On acetolactate synthase from Metallibacterium, the nanobody studied here covers one side of a helix and the edge of a neighbouring strand. Its CDR2 loop lies against the helix, while CDR3 pairs with the strand through backbone hydrogen bonds. All structures and binding effects described here are predicted rather than measured.

Target sequence: MIQRLHVTLLDVEGALQRLLGTAERRGFHVLQLHAEVGAGAVCTVALTLEGARDAELLRRQLERLHEVREVSLAPE

Starting nanobody: QVQLQESGGGLVQAGGSLRLSCTTSGRTSSIKVLSWFRQAPGEEREFVGAILVRLGFRYYADSVKGRFTISRDNAKNTFYLQMNSLKTEDTAVYYCAAGVSLEISIDAEAYDYWGQGTQVTVSS

Predicted complex (target, then binder):
Amino acid sequence: MIQRLHVTLLDVEGALQRLLGTAERRGFHVLQLHAEVGAGAVCTVALTLEGARDAELLRRQLERLHEVREVSLAPE
Amino acid sequence: QVQLQESGGGLVQAGGSLRLSCTTSGRTSSIKVLSWFRQAPGEEREFVGAILVRLGFRYYADSVKGRFTISRDNAKNTFYLQMNSLKTEDTAVYYCAAGVSLEISIDAEAYDYWGQGTQVTVSS
Repeated sequence: MIQRLHVTLLDVEGALQRLLGTAERRGFHVLQLHAEVGAGAVCTVALTLEGARDAELLRRQLERLHEVREVSLAPE
Repeated sequence: QVQLQESGGGLVQAGGSLRLSCTTSGRTSSIKVLSWFRQAPGEEREFVGAILVRLGFRYYADSVKGRFTISRDNAKNTFYLQMNSLKTEDTAVYYCAAGVSLEISIDAEAYDYWGQGTQVTVSS
């Protein structure tokens, strides 16, 4: 029930709130979040989430957010 | 090289509000995350919420979401925990903790610096 997501965002402040709000509405809780800010206002975020729902569905929903460039699942 | 001091704790009736302060000193520019934890007697420290300092992103435990708010006064090197609609189960010693990485974690061991704690007691 631990899901790991790697997300590439533009403009971190509002984007991260919308991303995590979406995850929480789908029944996922944050255990750990690590962010790194790169060149060109690109941010990479590693999320460790706890939840029982379909993580692939969550990944697809997150990819549709305006500020999200890429979302991938890392099973572990 | 970073010191944290909590203040603002006290006795408050259920349904009331209280604001805690966490004053930071030393190499405060190294702080990338500020978190609040609490510990009731006989319990482990419990994550309350955190802020990624420069990013302004705030995250809260479910038990306090909608009731507690973290804010910052950059000019005073101070972070606040505004606690509204307090319940008796919010009674605990509250700690602020700081980390030097852009990381929020519910695990207390993820944080590098800790304050001494301030007691909050919510009476019925």

Numbering runs sequentially along each chain; residues named below 50 belong to the target, and those above 50 to the binder. Each variant is made from the template, the best design so far.

## Variant 1

Binder Leu55 rests on target Val12, Tyr59 hydrogen-bonds to Glu24 and Val30, and Ile106 pairs with Leu31. Would you expect L55F/Y59N/I106H to destabilise the complex?

Yes, it is likely much less stable. Phe55 reaches Leu16 and Cys43, but Asn59 and His106 only graze the target. Losing two anchors probably outweighs the gains.

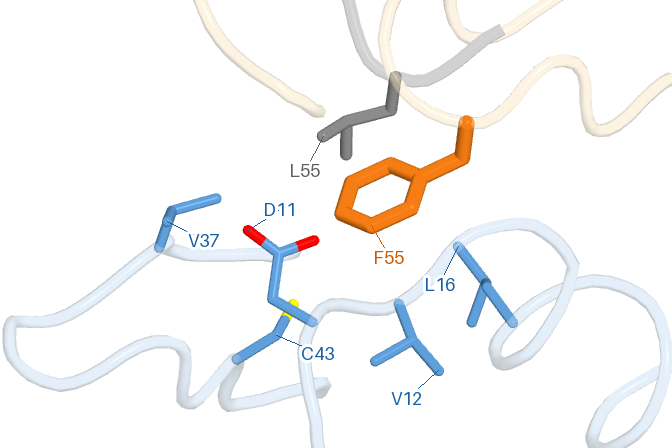
L55F is shown near target Val12, Leu16 and Cys43, with the old side chain gray, the new one orange and target residues blue. Only one of the repeated predictions is pictured each time, with dashes for its possible hydrogen bonds; the discussion ignores those that don't recur across predictions.

## Variant 2

Binder Glu103 touches and hydrogen-bonds to target Gln32. Briefly, what does E103N do to binding?

Little change is predicted, and the template stays. Asn103 keeps both interactions, suggesting that they need no negative charge.

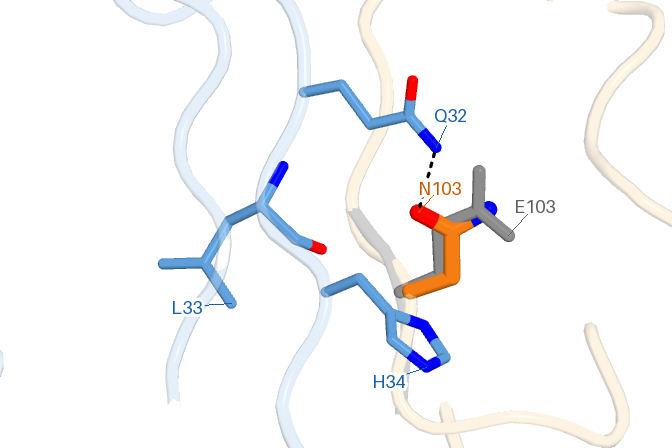
E103N is shown beside target Gln32 and His34.

## Variant 3

Binder Leu102 lies against target Ala35 and pairs with its backbone. Is the L102D variant a poorer binder than the template?

No, it is predicted to bind better and becomes the template. Asp102 keeps the pairing and adds a backbone hydrogen bond to His34. Leu55 gains contact with Ala35 and Val37, and Tyr59 with Leu20. These gains may offset lost hydrogen bonds to His29 and Val30 and the like charge of nearby Glu36.

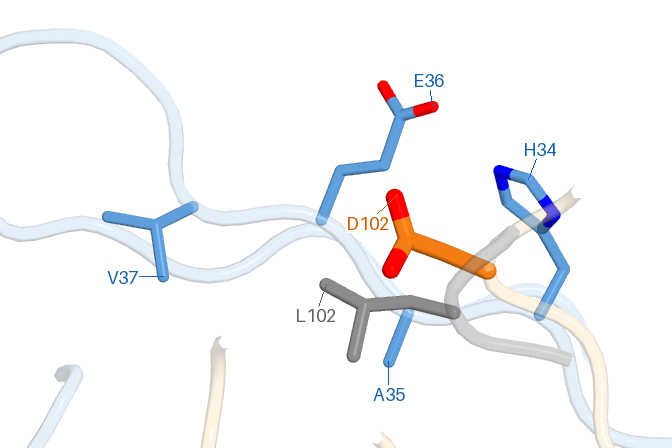
L102D appears with target His34, Ala35 and Glu36.

## Variant 4

Binder Tyr59 touches target Leu20, Glu24 and Val30, Asp102 bonds to His34 and Ala35, and Glu103 to Gln32. Would Y59K/D102N/E103K destabilise the complex?

Yes, a large loss of stability is predicted. Lys59 retains only Val30 and Asn102 loses the His34 bond, while Lys103 touches Gln32 and His34 without hydrogen bonding. The missing bonds probably contribute, though no swap is tested alone.

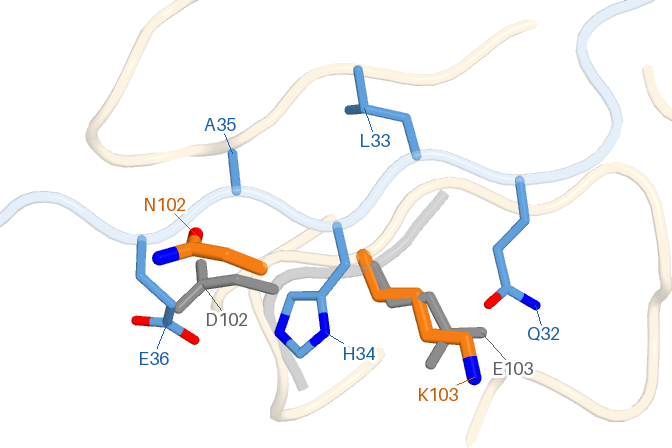
D102N/E103K is shown along target Gln32 to Glu36.

## Variant 5

Binder Leu55 touches target Ala35 and Val37, and Asp102 sits near Glu36. In short, how does L55F/D102K affect binding?

It sharply impairs predicted binding. Yet Lys102 forms a salt bridge with Glu36, and Phe55 meets Leu16, Val37 and Cys43. The contacts do not explain the drop.

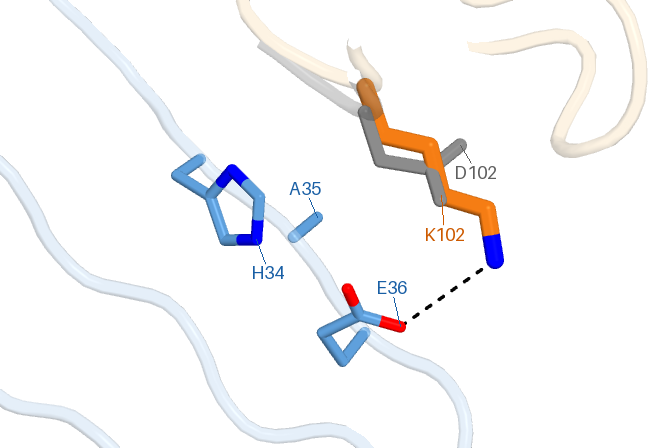
D102K appears beside target His34, Ala35 and Glu36.

## Variant 6

Binder Leu52 grazes target Leu33 and Ala35, Phe57 covers Leu16, Gln17 and Leu20, and Tyr59 bonds to Glu24. Is L52P/F57N/Y59S a poorer binder than the template?

Yes, it is predicted to be far poorer, and cannot be placed reliably on the target. Small polar side chains probably cannot cover the helix as the rings do, and proline may distort the loop.

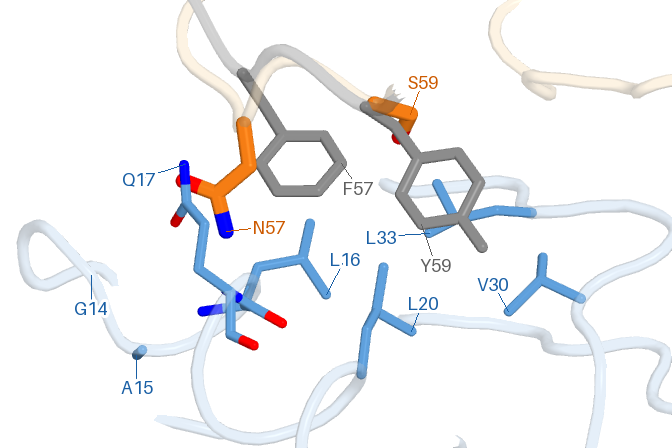
F57N/Y59S is laid onto the template's pose near target Leu16, Leu20 and Val30.

## Variant 7

Binder Arg58 brushes target Gln17, Tyr59 spans Leu20, Glu24 and Val30, and Ile106 rests on Leu31. Would you expect R58L/Y59G/I106V to destabilise the complex?

Yes, severe destabilisation is likely. No dependable bound structure emerges, perhaps because glycine removes the tyrosine's packing and hydrogen bond while valine offers Leu31 less surface.

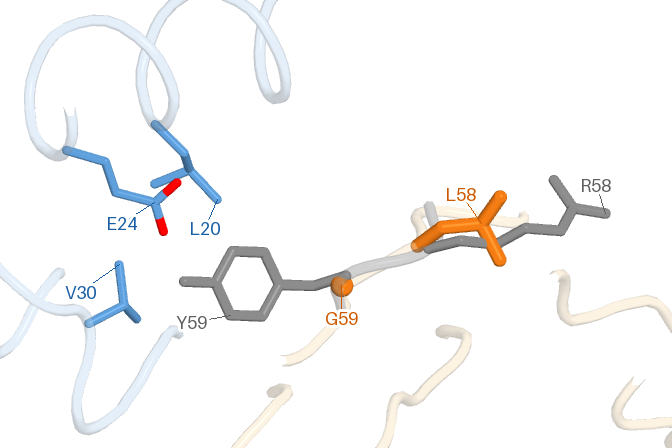
R58L/Y59G is overlaid on the template's pose beside target Leu20, Glu24 and Val30.

## Variant 8

Binder Leu52 scarcely reaches target Leu33 and Ala35, Val100 has no lasting contact, and Asp102 lies near Glu36. Briefly, what does L52F/V100T/D102K do to binding?

It improves predicted binding, and all three swaps enter the template. Phe52 settles against Leu33 and Ala35, Lys102 forms a salt bridge with Glu36, and Thr100 remains unengaged. Leu55 loosens from Ala35 and Val37. Fuller hydrophobic packing and complementary charge plausibly help, although Variant 5 shows that the bridge guarantees no gain.

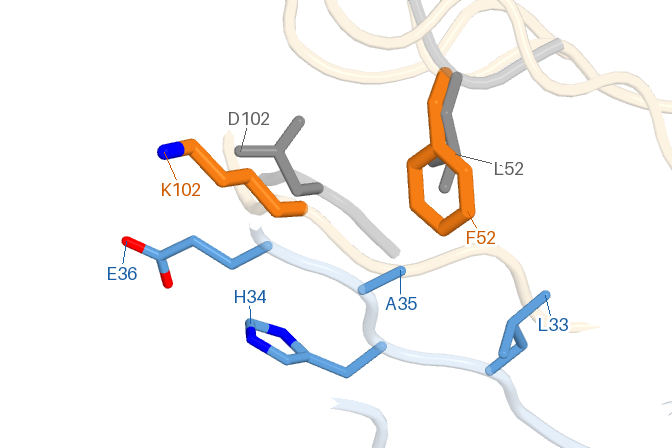
L52F/D102K is shown with target Leu33, Ala35 and Glu36.

## Variant 9

Binder Arg58 now has no lasting contact, while Glu103 bonds to target Gln32. Does R58A/E103D bind more poorly than the template?

No, it is expected to bind better, and both swaps are kept. Asp103 touches and hydrogen-bonds to both Gln32 and His34, while Ala58 has no steady partner. The shorter acid may fit this polar pair better, though R58A could also contribute.

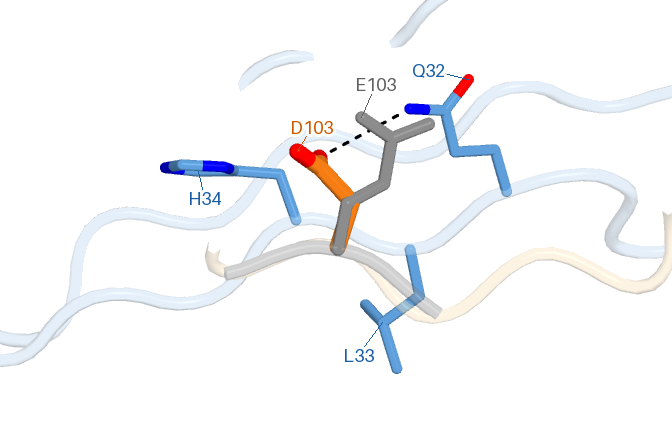
E103D appears beside target Gln32 and His34.

## Variant 10

Binder Lys102 engages target His34, Ala35 and Glu36, and Asp103 bonds to Gln32 and His34. Would K102G/D103E destabilise the complex?

Yes, it is likely less stable. Gly102 keeps only the backbone bond to His34, and Glu103 holds only Gln32. Losing the salt bridge and hydrogen bonds probably loosens CDR3.

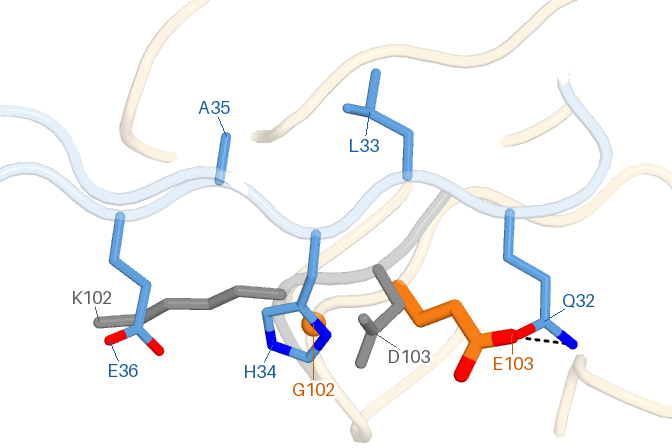
K102G/D103E is shown along target Gln32 to Glu36.

## Variant 11

Binder Phe57 covers target Leu16, Gln17 and Leu20, Tyr59 bonds to Glu24, and Ile106 pairs with Leu31. In brief, how does F57I/Y59F/I106N affect binding?

Predicted binding falls steeply, leaving no trustworthy arrangement. Phe59 lacks the hydroxyl for Glu24, and the other swaps probably weaken hydrophobic packing.

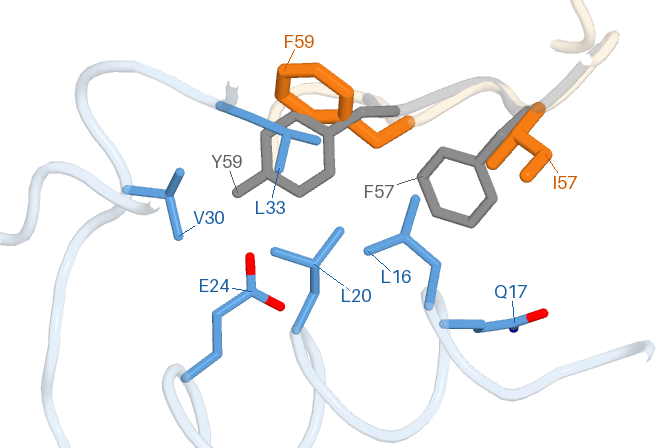
F57I/Y59F is laid onto the template's pose near target Leu16, Leu20 and Glu24.

## Variant 12

Binder Phe57 lies on the target helix, and Lys102 bridges to Glu36. Is F57W/K102M a poorer binder than the template?

Yes, far poorer in the prediction. Trp57 keeps Leu16 but trades Gln17 and Leu20 for Leu9, Asp11 and Cys43. Met102 touches Ala35 but cannot form the salt bridge. The new contacts apparently do not replace those lost.

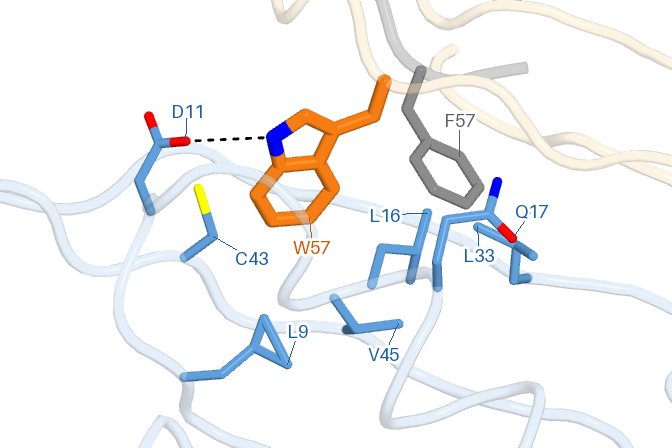
F57W appears among target Leu9, Asp11, Leu16 and Cys43.

## Variant 13

Binder Ile104 and Ile106 pair with the backbones of target Leu33 and Leu31, respectively. Would you expect I104K/I106V to destabilise the complex?

Yes, it is likely greatly destabilised, and the binder's position becomes uncertain. Lysine favours strands less than isoleucine does, so the pairing may suffer, though valine's share is unknown.

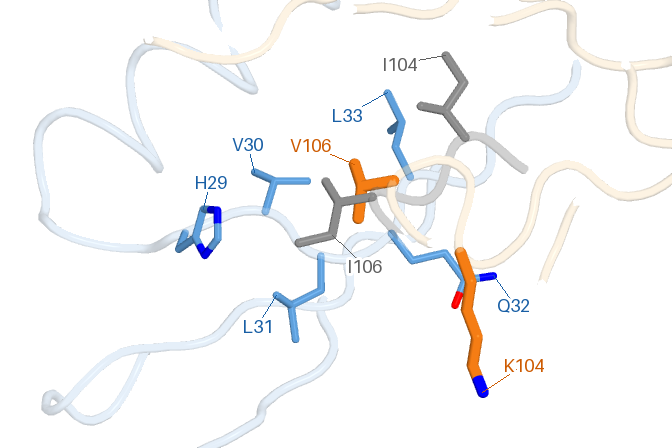
I104K/I106V is overlaid on the template's pose along target His29 to Leu33.

## Variant 14

Binder Gly99 has no steady partner, while Asp103 holds target Gln32 and His34. Briefly, what does G99N/D103G do to binding?

It impairs predicted binding. Asn99 gains no lasting contact, Gly103 merely skims the strand, and Lys102 loses its bonds to Ala35 and Glu36. Glycine's flexibility may unsettle its neighbour.

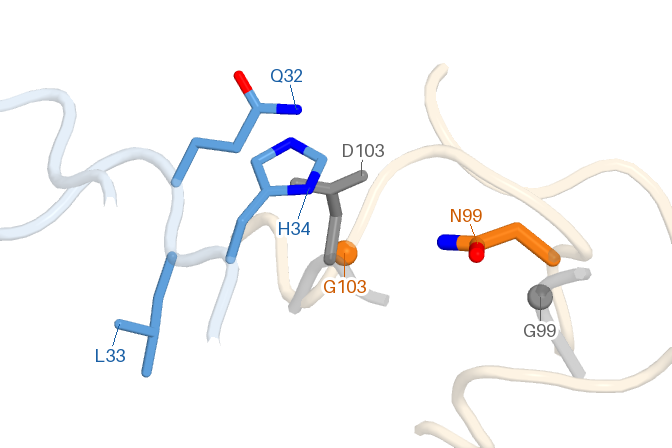
G99N/D103G is shown with target Gln32, Leu33 and His34.

## Variant 15

Binder Leu55 brushes target Asp11, Leu16, Ala35 and Val37, Ala58 is unengaged, and Lys102 bridges to Glu36. Does L55F/A58T/K102L bind more poorly than the template?

Yes, much weaker binding is predicted. Phe55 meets Val12, Glu13 and Val37, and Thr58 makes a backbone bond to Gln17. However, Leu102 gives up the salt bridge and Tyr59 loses packing against Glu24, which may cost more.

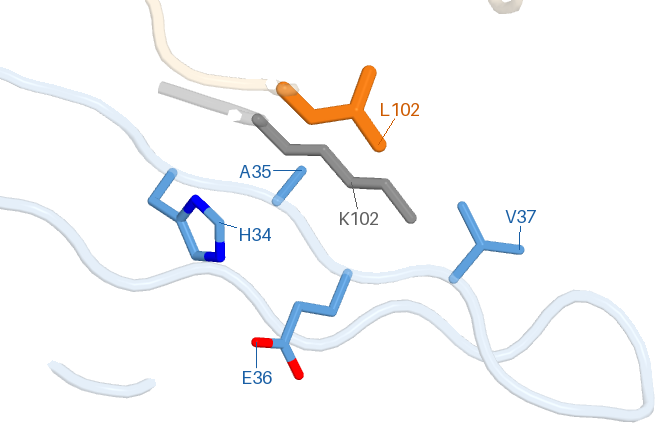
K102L appears beside target Ala35 and Glu36.

## Variant 16

Binder Phe52 covers target Leu33 and Ala35, Tyr59 spans Leu20, Glu24 and Val30, and Ile106 touches Leu31. Would F52W/Y59G/I106V destabilise the complex?

Yes, the predicted loss is large, with no reliable placement. Variant 7 shares Y59G/I106V and fares similarly, making that pair a plausible cause.

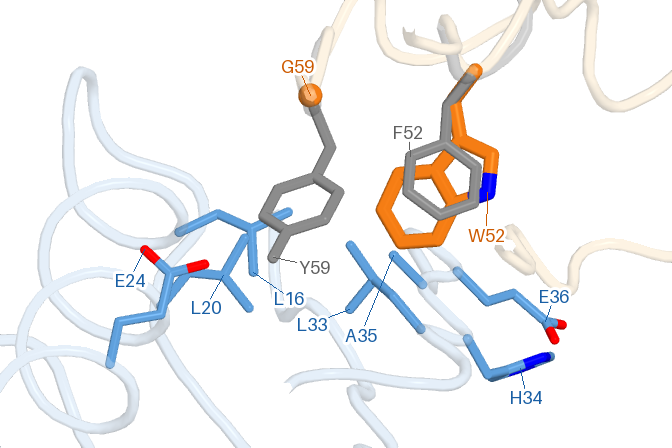
F52W/Y59G is laid onto the template's pose near target Leu20, Glu24, Leu33 and Ala35.

## What the target wants

The best design is Variant 9, predicted to bind far better than the start, with a confidently modelled interface. It carries L52F/R58A/V100T/L102K/E103D.

Final nanobody: QVQLQESGGGLVQAGGSLRLSCTTSGRTSSIKVLSWFRQAPGEEREFVGAIFVRLGFAYYADSVKGRFTISRDNAKNTFYLQMNSLKTEDTAVYYCAAGTSKDISIDAEAYDYWGQGTQVTVSS

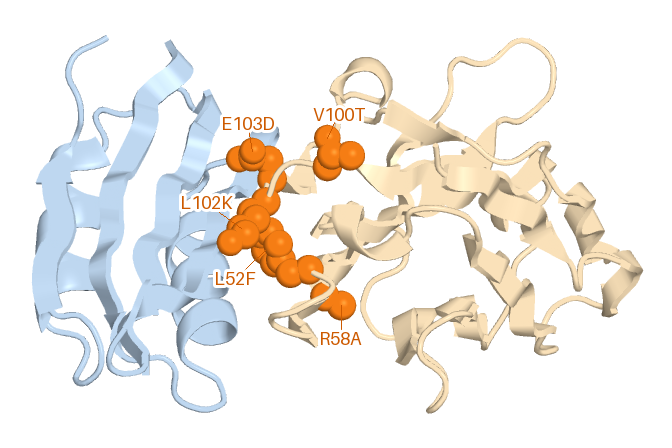
The final complex shows the target pale blue, the binder pale orange and side chains changed from the start as orange spheres.

The predictions favour aromatic CDR2 residues over the target's hydrophobic surface: Phe52 on Leu33 and Ala35, Phe57 on Leu16 and Leu20, and Tyr59 on Leu20 and Val30. Target Glu24 takes a hydrogen bond from Tyr59 and a salt bridge from framework Lys65.

In CDR3, they favour backbone pairing through positions 102, 104 and 106, with positive Lys102 beside Glu36, short, polar Asp103 against Gln32 and His34, and isoleucines at 104 and 106.

They disfavour variants that replace Phe57, Tyr59 or either isoleucine, put phenylalanine at 55, or introduce glycine at 102 or 103. Those swaps occur only in combinations, so their individual costs remain uncertain.